Fitting a nanobody to a PrcB family protein

How does a binder grip a surface that mixes exposed backbone, nonpolar patches and charged side chains? Covering carbon is generally favorable, but a polar group stripped of water needs a new partner. That is the problem at this site on a protease complex subunit of the PrcB family from Eubacteriales, where strands, loops and part of a helix meet.

The target sequence: MVKENKEKTGDIEYTVVKEEELPKELQKQIEQKKEDPMKISYGDQGMLYIVRGYGEKDTEGYQAEVRELYETKNAIYIRTYLKGPESEEEAKEKKTCPYVAVKMPYSAKKIRFDE

The starting nanobody: QLQLVESGGGLVQPGGSLRLSCEASGSTFSGYAMAWYRQAPGKQRELVAWIFSTGYKYYADSVKGRFTISRDNAKNTVYLQMNSLRPEDTAIYYCAAFLHSGGDFTEHWGKGTPVTVSS

A model of the two together, with the target as the first chain:
Amino acid sequence: MVKENKEKTGDIEYTVVKEEELPKELQKQIEQKKEDPMKISYGDQGMLYIVRGYGEKDTEGYQAEVRELYETKNAIYIRTYLKGPESEEEAKEKKTCPYVAVKMPYSAKKIRFDE
Amino acid sequence: QLQLVESGGGLVQPGGSLRLSCEASGSTFSGYAMAWYRQAPGKQRELVAWIFSTGYKYYADSVKGRFTISRDNAKNTVYLQMNSLRPEDTAIYYCAAFLHSGGDFTEHWGKGTPVTVSS
């Protein structure tokens, strides 16, 4: 069992990023992997992008959200949440691949995806 | 695995210049973010400069305007040109390579090359 120090050492300034604003290579990776749960980190031009996808769903109405994003001495921790459709009316039958992507200043630390 | 070997360190007088090299072997470094770090005796290791695969560069405030980082992907080599050296630049300089890709984070470190700036 890996023992990690989760003591927060600083806040991270991050932005949630729309798909079309992501680096094209990252967009390509997402398209290839999005039908399955995915956890991606990608460095580009002094920025670090972090993506959490929840795989294919049979309906609309799912939204992936970031709950926490912070750093410790040894790692960056991101916790995300998949918010489901709030009613049958919102859950139109259609295959979707919900995910959330953020960008932050580049960091030479590994990413831990908590849930 | 990617291995990093630094060279070019040594003893130099204040105001002098040195050029450090870091050669990668075992695989290409072309997709990696490359960096120089330094550590003076009794101090924590600190970032000096980054250079990304796209050519984007970043410098610590303490070296901006005096140091220049560059990379030659064909030679798998990264350089640090250090000009107007000061005694406070004395440290062991480490080359590092970082890659975030496909959900993984990979880091490699060289063994370091010592730089001493003294009269």
């Amino acid at each position: 069992m890996v023992k990690e120090n989760k003591e927060k050492t600083g806040d991270i300034e991050y932005t949630v990023v729309k798909e079309e604003e992501l680096p094209k290579e990252l967009q390509k990776q997402i398209e290839q992997k999005k039908e399955d749960p995915m956890k991606i980190s990608y460095g580009d031009q002094g920025m670090l992008y972090i993506v959490r996808g929840y795989g294919e769903k049979d309906t609309e109405g799912y939204q992936a959200e970031v709950r926490e994003l912070y750093e410790t001495k040894n790692a960056i921790y991101i916790r995300t949440y998949l918010k489901g459709p709030e009613s049958e009316e919102e859950a139109k039958e259609k295959k979707t691949c919900p995910y959330v992507a953020v960008k932050m200043p580049y960091s030479a630390k590994k990413i831990r995806f908590d849930e | 695995q990617l291995q990093l070997v630094e060279s070019g360190g040594g003893l130099v007088q204040p105001g002098g210049s040195l050029r450090l090299s870091c050669e990668a072997s075992g695989s290409t470094f072309s997709g990696y973010a490359m960096a120089w770090y330094r550590q003076a005796p009794g101090k924590q290791r600190e970032l000096v400069a980054w250079i990304f695969s796209t050519g984007y560069k970043y410098y610590a405030d303490s070296v901006k305007g005096r140091f220049t980082i560059s990379r030659d992907n064909a030679k798998n080599t990264v350089y640090l040109q250090m000009n107007s050296l000061r005694p406070e630049d004395t440290a062991i300089y480490y080359c590092a390579a970082f890659l975030h890709s496909g959900g993984d984070f990979t880091e490699h470190w060289g063994k370091g090359t010592p730089v001493t700036v003294s009269s």

All structures and outcomes in this ranked series of variants are computer predictions, with nothing measured. Numbering is sequential along each chain and follows no antibody scheme.

At the start, the binder's CDR2 loop lies against target Q45, G46 and Y106, while CDR3 spans the strand around target S41 and the stretch from Y106 to I111. Each round makes replacements in the working design, the best so far, and is judged against it.

Problem 1. Binder G103, in CDR3, only brushes target K39, I40 and S41. What does G103→E do?

Solution. It is predicted to strengthen binding and joins the working design. E103 rests against target K39, and the backbone of binder G102 gains a hydrogen bond to target S41. An acid plausibly suits the neighboring lysine, although no salt bridge appears.

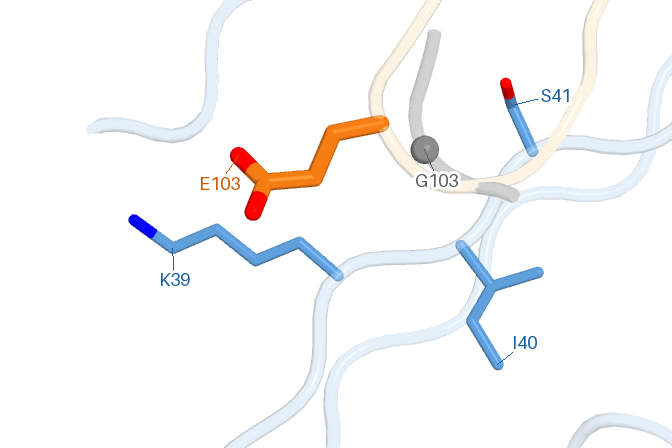
G103→E beside target K39, I40 and S41, with the old side chain gray, the new one orange and target residues blue. In every panel, a dashed line is a polar contact in that particular model; the description keeps to bonds found in a majority of the models.

Problem 2. Binder A33 in CDR1 grazes target Y106, and binder S101 in CDR3 grazes target S41. What follows from A33→I with S101→W?

Solution. The pair makes a better predicted binder, and both are kept. I33 meets target G43 and Y106, W101 lightly touches target Q29 and S41, and binder H100 loses a hydrogen bond to the target K109 backbone. Isoleucine may fill a gap, but this round cannot apportion the credit.

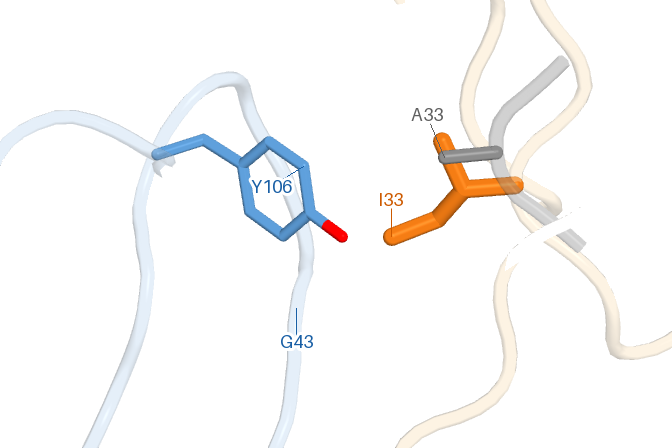
A33→I with target G43 and Y106.

Problem 3. Binder H100, in CDR3, lies against target L48 and Y106 and hydrogen bonds to the latter. How does H100→Y fare?

Solution. It is predicted to weaken binding greatly. Yet tyrosine reaches more of the target, adding S41, Y42, K109 and I111 and bonding to the backbone of S107 and K109. Meanwhile binder T54 loses its hold on target D44, so accommodating the longer ring may displace CDR2.

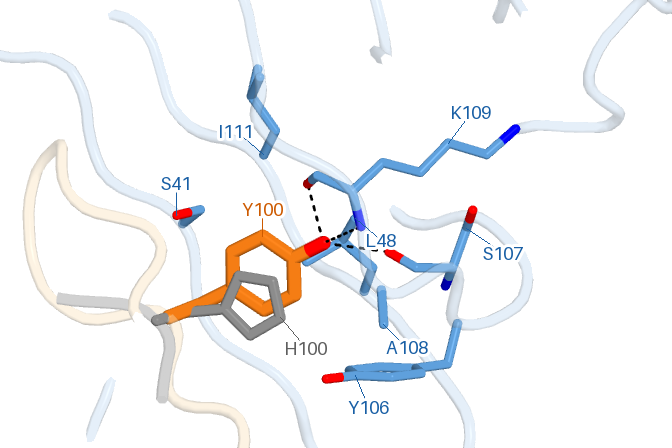
H100→Y among target S41, L48, Y106 and K109.

Problem 4. In CDR2, binder F52 covers target G43, D44, G46 and Y106. What happens with F52→T?

Solution. The variant is a far poorer predicted binder. Threonine only skims target Q45 and G46, while binder I33 leaves target G43 and binder T54 leaves target D44. A short, branched side chain probably cannot cover this glycine-rich surface as a flat ring does.

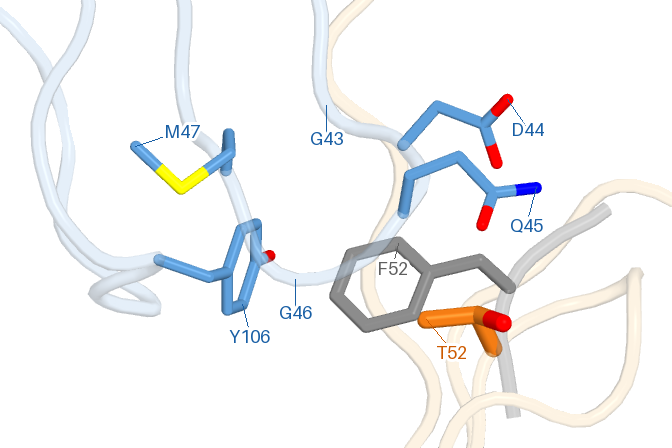
F52→T with target G43 through M47 and Y106.

Problem 5. Binder E103 leans on target K39, and their backbones share a hydrogen bond. What comes of E103→W?

Solution. Predicted binding is about unchanged, so E103 stays. Tryptophan preserves both interactions and also reaches target F113, while binder H100 trades contact with target L48 for a bond to S41. The shared backbone pairing and lysine contact may matter more here than charge.

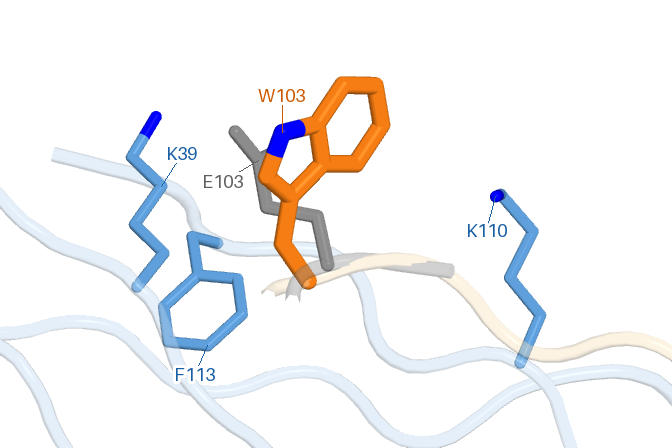
E103→W near target K39, K110 and F113.

Problem 6. Binder F98, in CDR3, sits against target A108. What is the effect of F98→D?

Solution. Binding is predicted to weaken sharply. No reliable arrangement of the complex emerges, leaving no new contacts to read. A carboxylate would presumably pay heavily for shedding water beside an alanine methyl group.

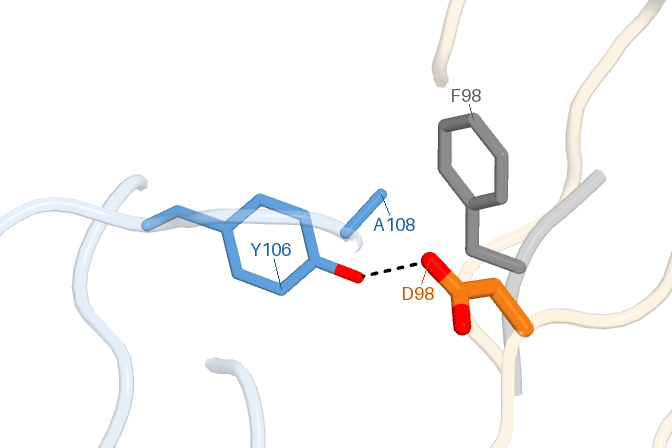
F98→D beside target Y106 and A108.

Problem 7. Return to binder H100, with its contact to target L48 and hydrogen bond to Y106. What about H100→S?

Solution. This is a much poorer predicted binder. Serine bonds to target S41 but gives up L48 and Y106, and binder G102 loses its backbone pairing with target S41. Since tyrosine also does badly, the position seems to need histidine's particular size and bonding geometry.

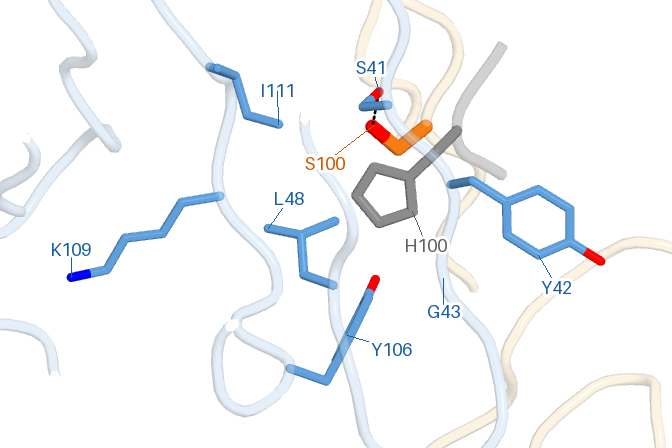
H100→S among target S41, Y42, L48 and Y106.

Problem 8. The ring of binder F98 touches target A108, just before K109 and K110 in that chain. How does F98→R compare?

Solution. It is predicted to weaken binding severely, and the complex cannot be placed with confidence. With either charge faring badly, loss of nonpolar contact is the likelier common cause, though the target lysines might also repel arginine.

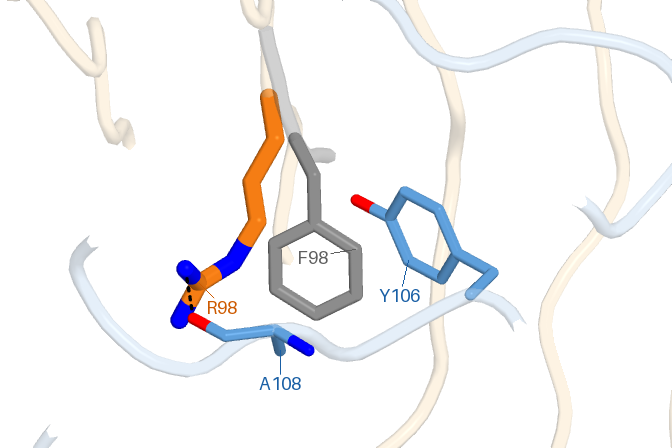
F98→R beside target Y106 and A108.

Problem 9. Binder Y56, in CDR2, lies over target Q45 and G46, while binder H100 engages target L48 and Y106. What do Y56→S and H100→W do together?

Solution. They give a far poorer predicted binder, with no dependable pose. Serine may leave the target loop uncovered and tryptophan may crowd its neighbors, but their effects cannot be separated.

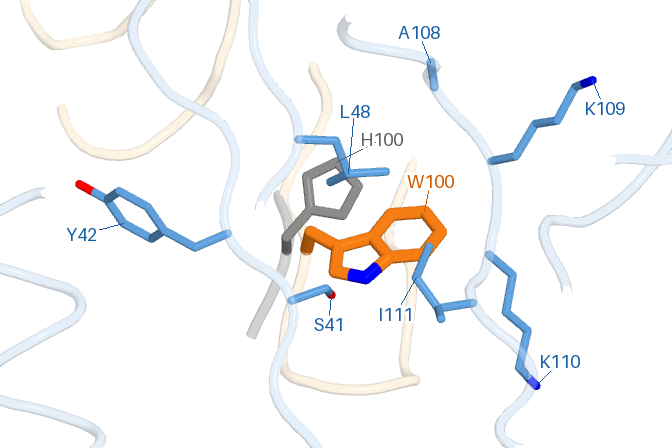
H100→W, laid onto the earlier design's pose, near target S41, Y42, L48 and I111.

Problem 10. Binder I33 contacts target G43 and Y106. Where does I33→S lead?

Solution. Predicted binding falls steeply. Serine makes no lasting contact with the target, and binder T54 no longer nestles against target D44. This single replacement suggests that nonpolar bulk at position 33 matters in its own right.

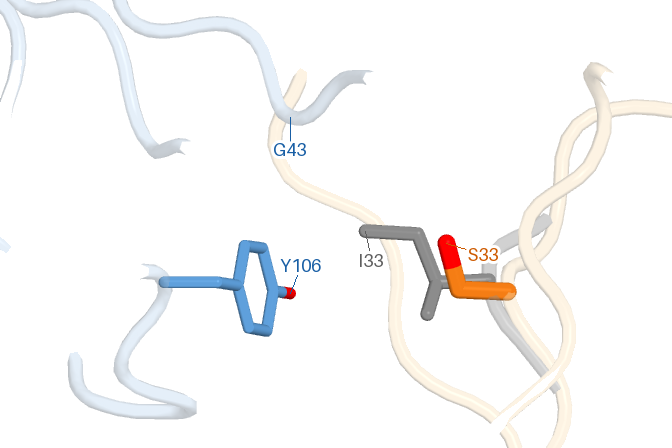
I33→S with target G43 and Y106.

Problem 11. Binder F98 meets target A108, and binder F105, also in CDR3, lies along target A108, K109 and K110. What results from F98→L with F105→M?

Solution. The pair is predicted to weaken binding greatly. Leucine shifts to target Y106, and methionine only grazes target A108 and K110. Both remain nonpolar, which suggests that ring shape matters at one or both positions.

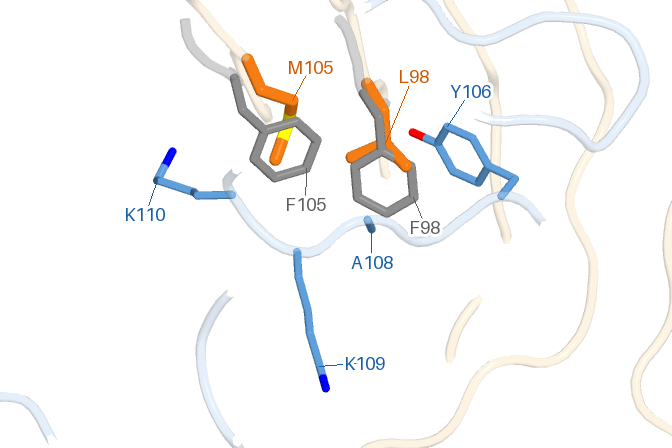
F98→L and F105→M with target Y106, A108, K109 and K110.

Problem 12. Binder F52 covers target G43, D44, G46 and Y106, and binder F105 covers target A108 through K110. What happens with F52→T and F105→R?

Solution. The result is a much poorer predicted binder whose placement is uncertain. F52→T is already costly alone, so arginine's share is unknown, even if a cation beside lysines looks unfavorable.

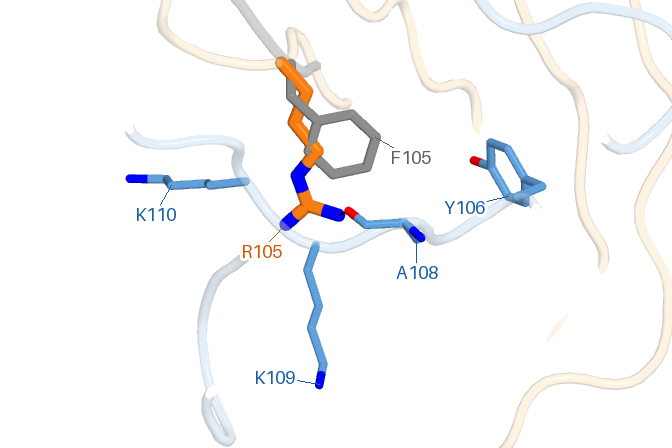
F105→R near target Y106, A108, K109 and K110.

Problem 13. Binder F52 again starts against target G43, D44, G46 and Y106. What does F52→M do?

Solution. It is predicted to weaken binding, though less than threonine. Methionine touches target D44, Q45, G46 and Y106 but misses G43, and binder I33 and T54 lose contacts too. A long nonpolar chain appears to replace only part of the ring's coverage.

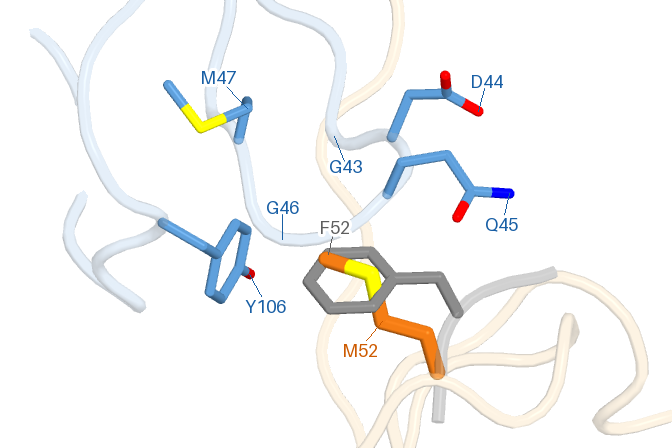
F52→M with target G43 through M47 and Y106.

Problem 14. Binder Y56 rests on target Q45 and G46. How does Y56→R turn out?

Solution. It makes a far poorer predicted binder. Arginine retains target Q45 but loses G46, binder F52 slips off target G43, and binder T54 parts from target D44. The tyrosine ring may help seat CDR2 as a whole.

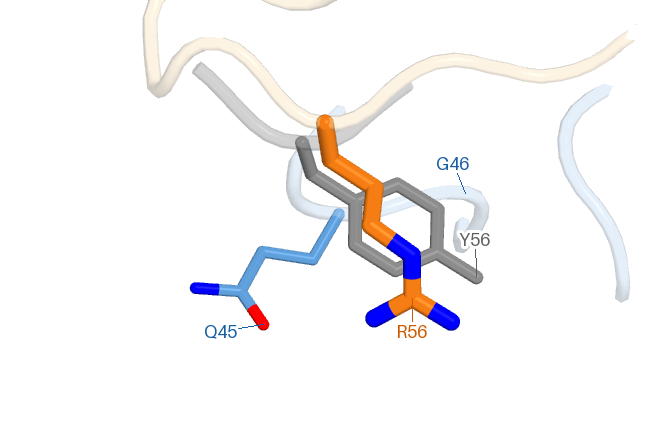
Y56→R beside target Q45 and G46.

Problem 15. Binder H100 engages target L48 and Y106, while binder D104, in CDR3, scarcely reaches target S41. What follows from H100→Y with D104→T?

Solution. Binding is predicted to weaken sharply. Tyrosine repeats its broad contacts from round 3, T104 remains marginal, and binder I33 and F52 both lose target G43. Threonine does not appear to relieve the cost of the larger ring.

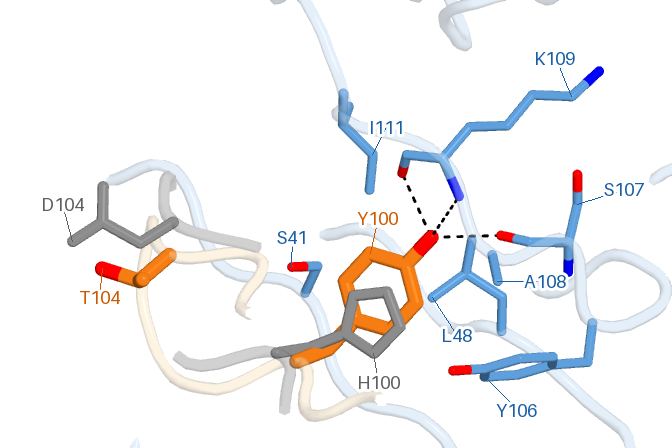
H100→Y and D104→T with target S41, L48, Y106 and K109.

Problem 16. Binder T28, in CDR1, has no stable target contact, whereas binder F52 spans target G43, D44, G46 and Y106. What about T28→S with F52→S?

Solution. This variant is a far poorer predicted binder. S28 stays clear of the target and S52 only brushes target Q45, although binder W50 now reaches target G46. Losing the ring is the likely cause, given the other replacements at 52, but it is not isolated here.

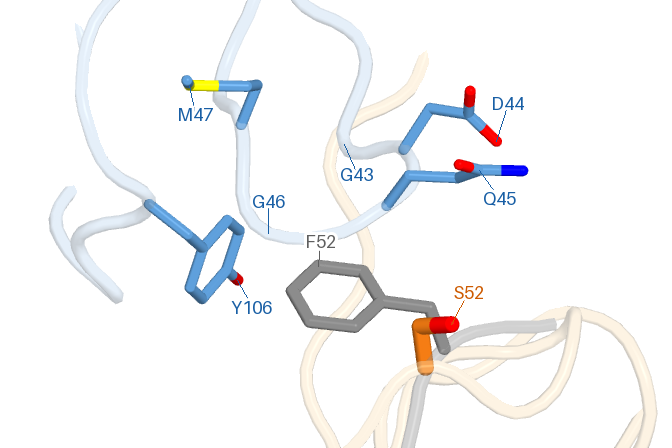
F52→S with target G43 through M47 and Y106.

Problem 17. Binder F98 presses against target A108. What is the effect of F98→V?

Solution. It is predicted to weaken binding, less severely than aspartate or arginine. Valine keeps target A108 and adds Y106, but binder I33 loses target G43 and binder T54 loses target D44. Its chemistry probably suits the site, while its smaller size may change how the binder sits.

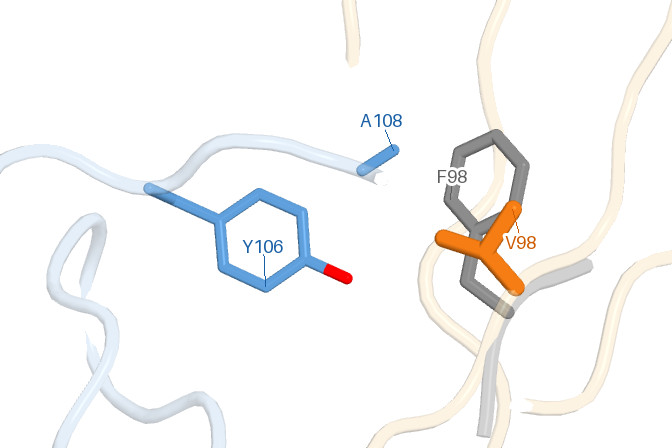
F98→V beside target Y106 and A108.

Problem 18. Binder T54, in CDR2, touches target D44 and hydrogen bonds to it. What does T54→K do?

Solution. It is predicted to strengthen binding and enters the working design. Lysine forms salt bridges with target E25 and D44 and lies along D44 and Q45. Binder F52 and the Y56 backbone also engage target Q45, and binder W101 settles against target Q29. Length and positive charge together probably let lysine link acids on the helix and strand.

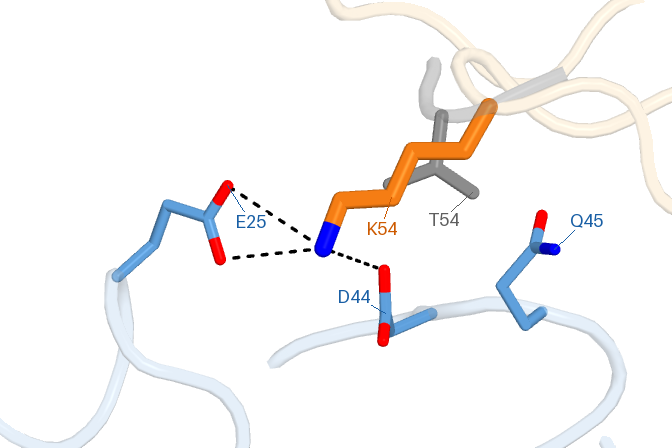
T54→K with target E25, D44 and Q45.

Problem 19. With K54 in place, binder Y56 covers target Q45 and G46 and bonds to Q45 through its own backbone. How does Y56→R fare in this setting?

Solution. It is a poorer predicted binder, so tyrosine stays. Arginine keeps its hold on target Q45, backbone bond included, but again loses G46, and binder F52 and K54 no longer fit snugly against target D44. The penalty is smaller than in round 14, perhaps because the salt bridges steady CDR2.

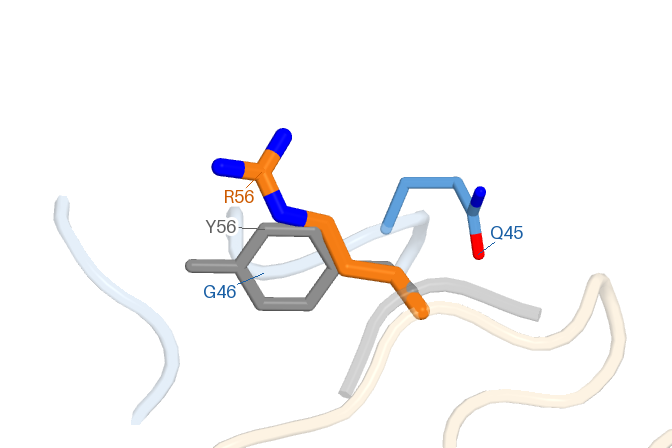
Y56→R next to target Q45 and G46.

The best design overall is the working design from round 18. It carries A33→I, T54→K, S101→W and G103→E, and is a far better predicted binder than the start, with a confidently modelled interface.

Its sequence: QLQLVESGGGLVQPGGSLRLSCEASGSTFSGYIMAWYRQAPGKQRELVAWIFSKGYKYYADSVKGRFTISRDNAKNTVYLQMNSLRPEDTAIYYCAAFLHWGEDFTEHWGKGTPVTVSS

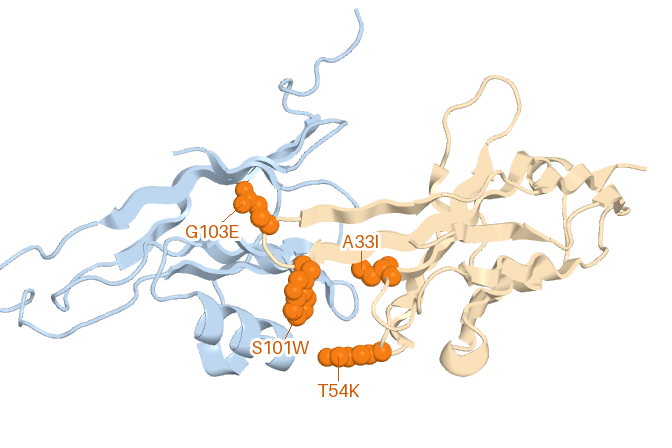
The final complex, with the target pale blue, the binder pale orange and side chains that differ from the start as orange spheres.

The predictions favor a binder that lays broad nonpolar surfaces over this target's small residues. Binder F52 and Y56 cover the region from target G43 to G46, and binder F98 and F105 cover A108 and the adjoining target lysines. Aromatic rings are preferred, although F105 is tested only in pairs. Binder I33 supplies aliphatic bulk against target Y106, which the untested binder W50 also touches.

Among polar contacts, they favor histidine at binder position 100, bonded to target Y106, and lysine at 54, reaching target E25 and D44. Binder G102 and E103 pair their backbones with target S41 and K39, and position 103 accepts glutamate or tryptophan. Binder W101 meets target Q29 and Y42, though its separate contribution is unknown.

They argue against charge or reduced bulk at binder position 98, small polar residues at 33 or 52, arginine at 56, and either tyrosine or serine at 100. Extra contacts at one position are a poor guide when the rest of the interface loosens.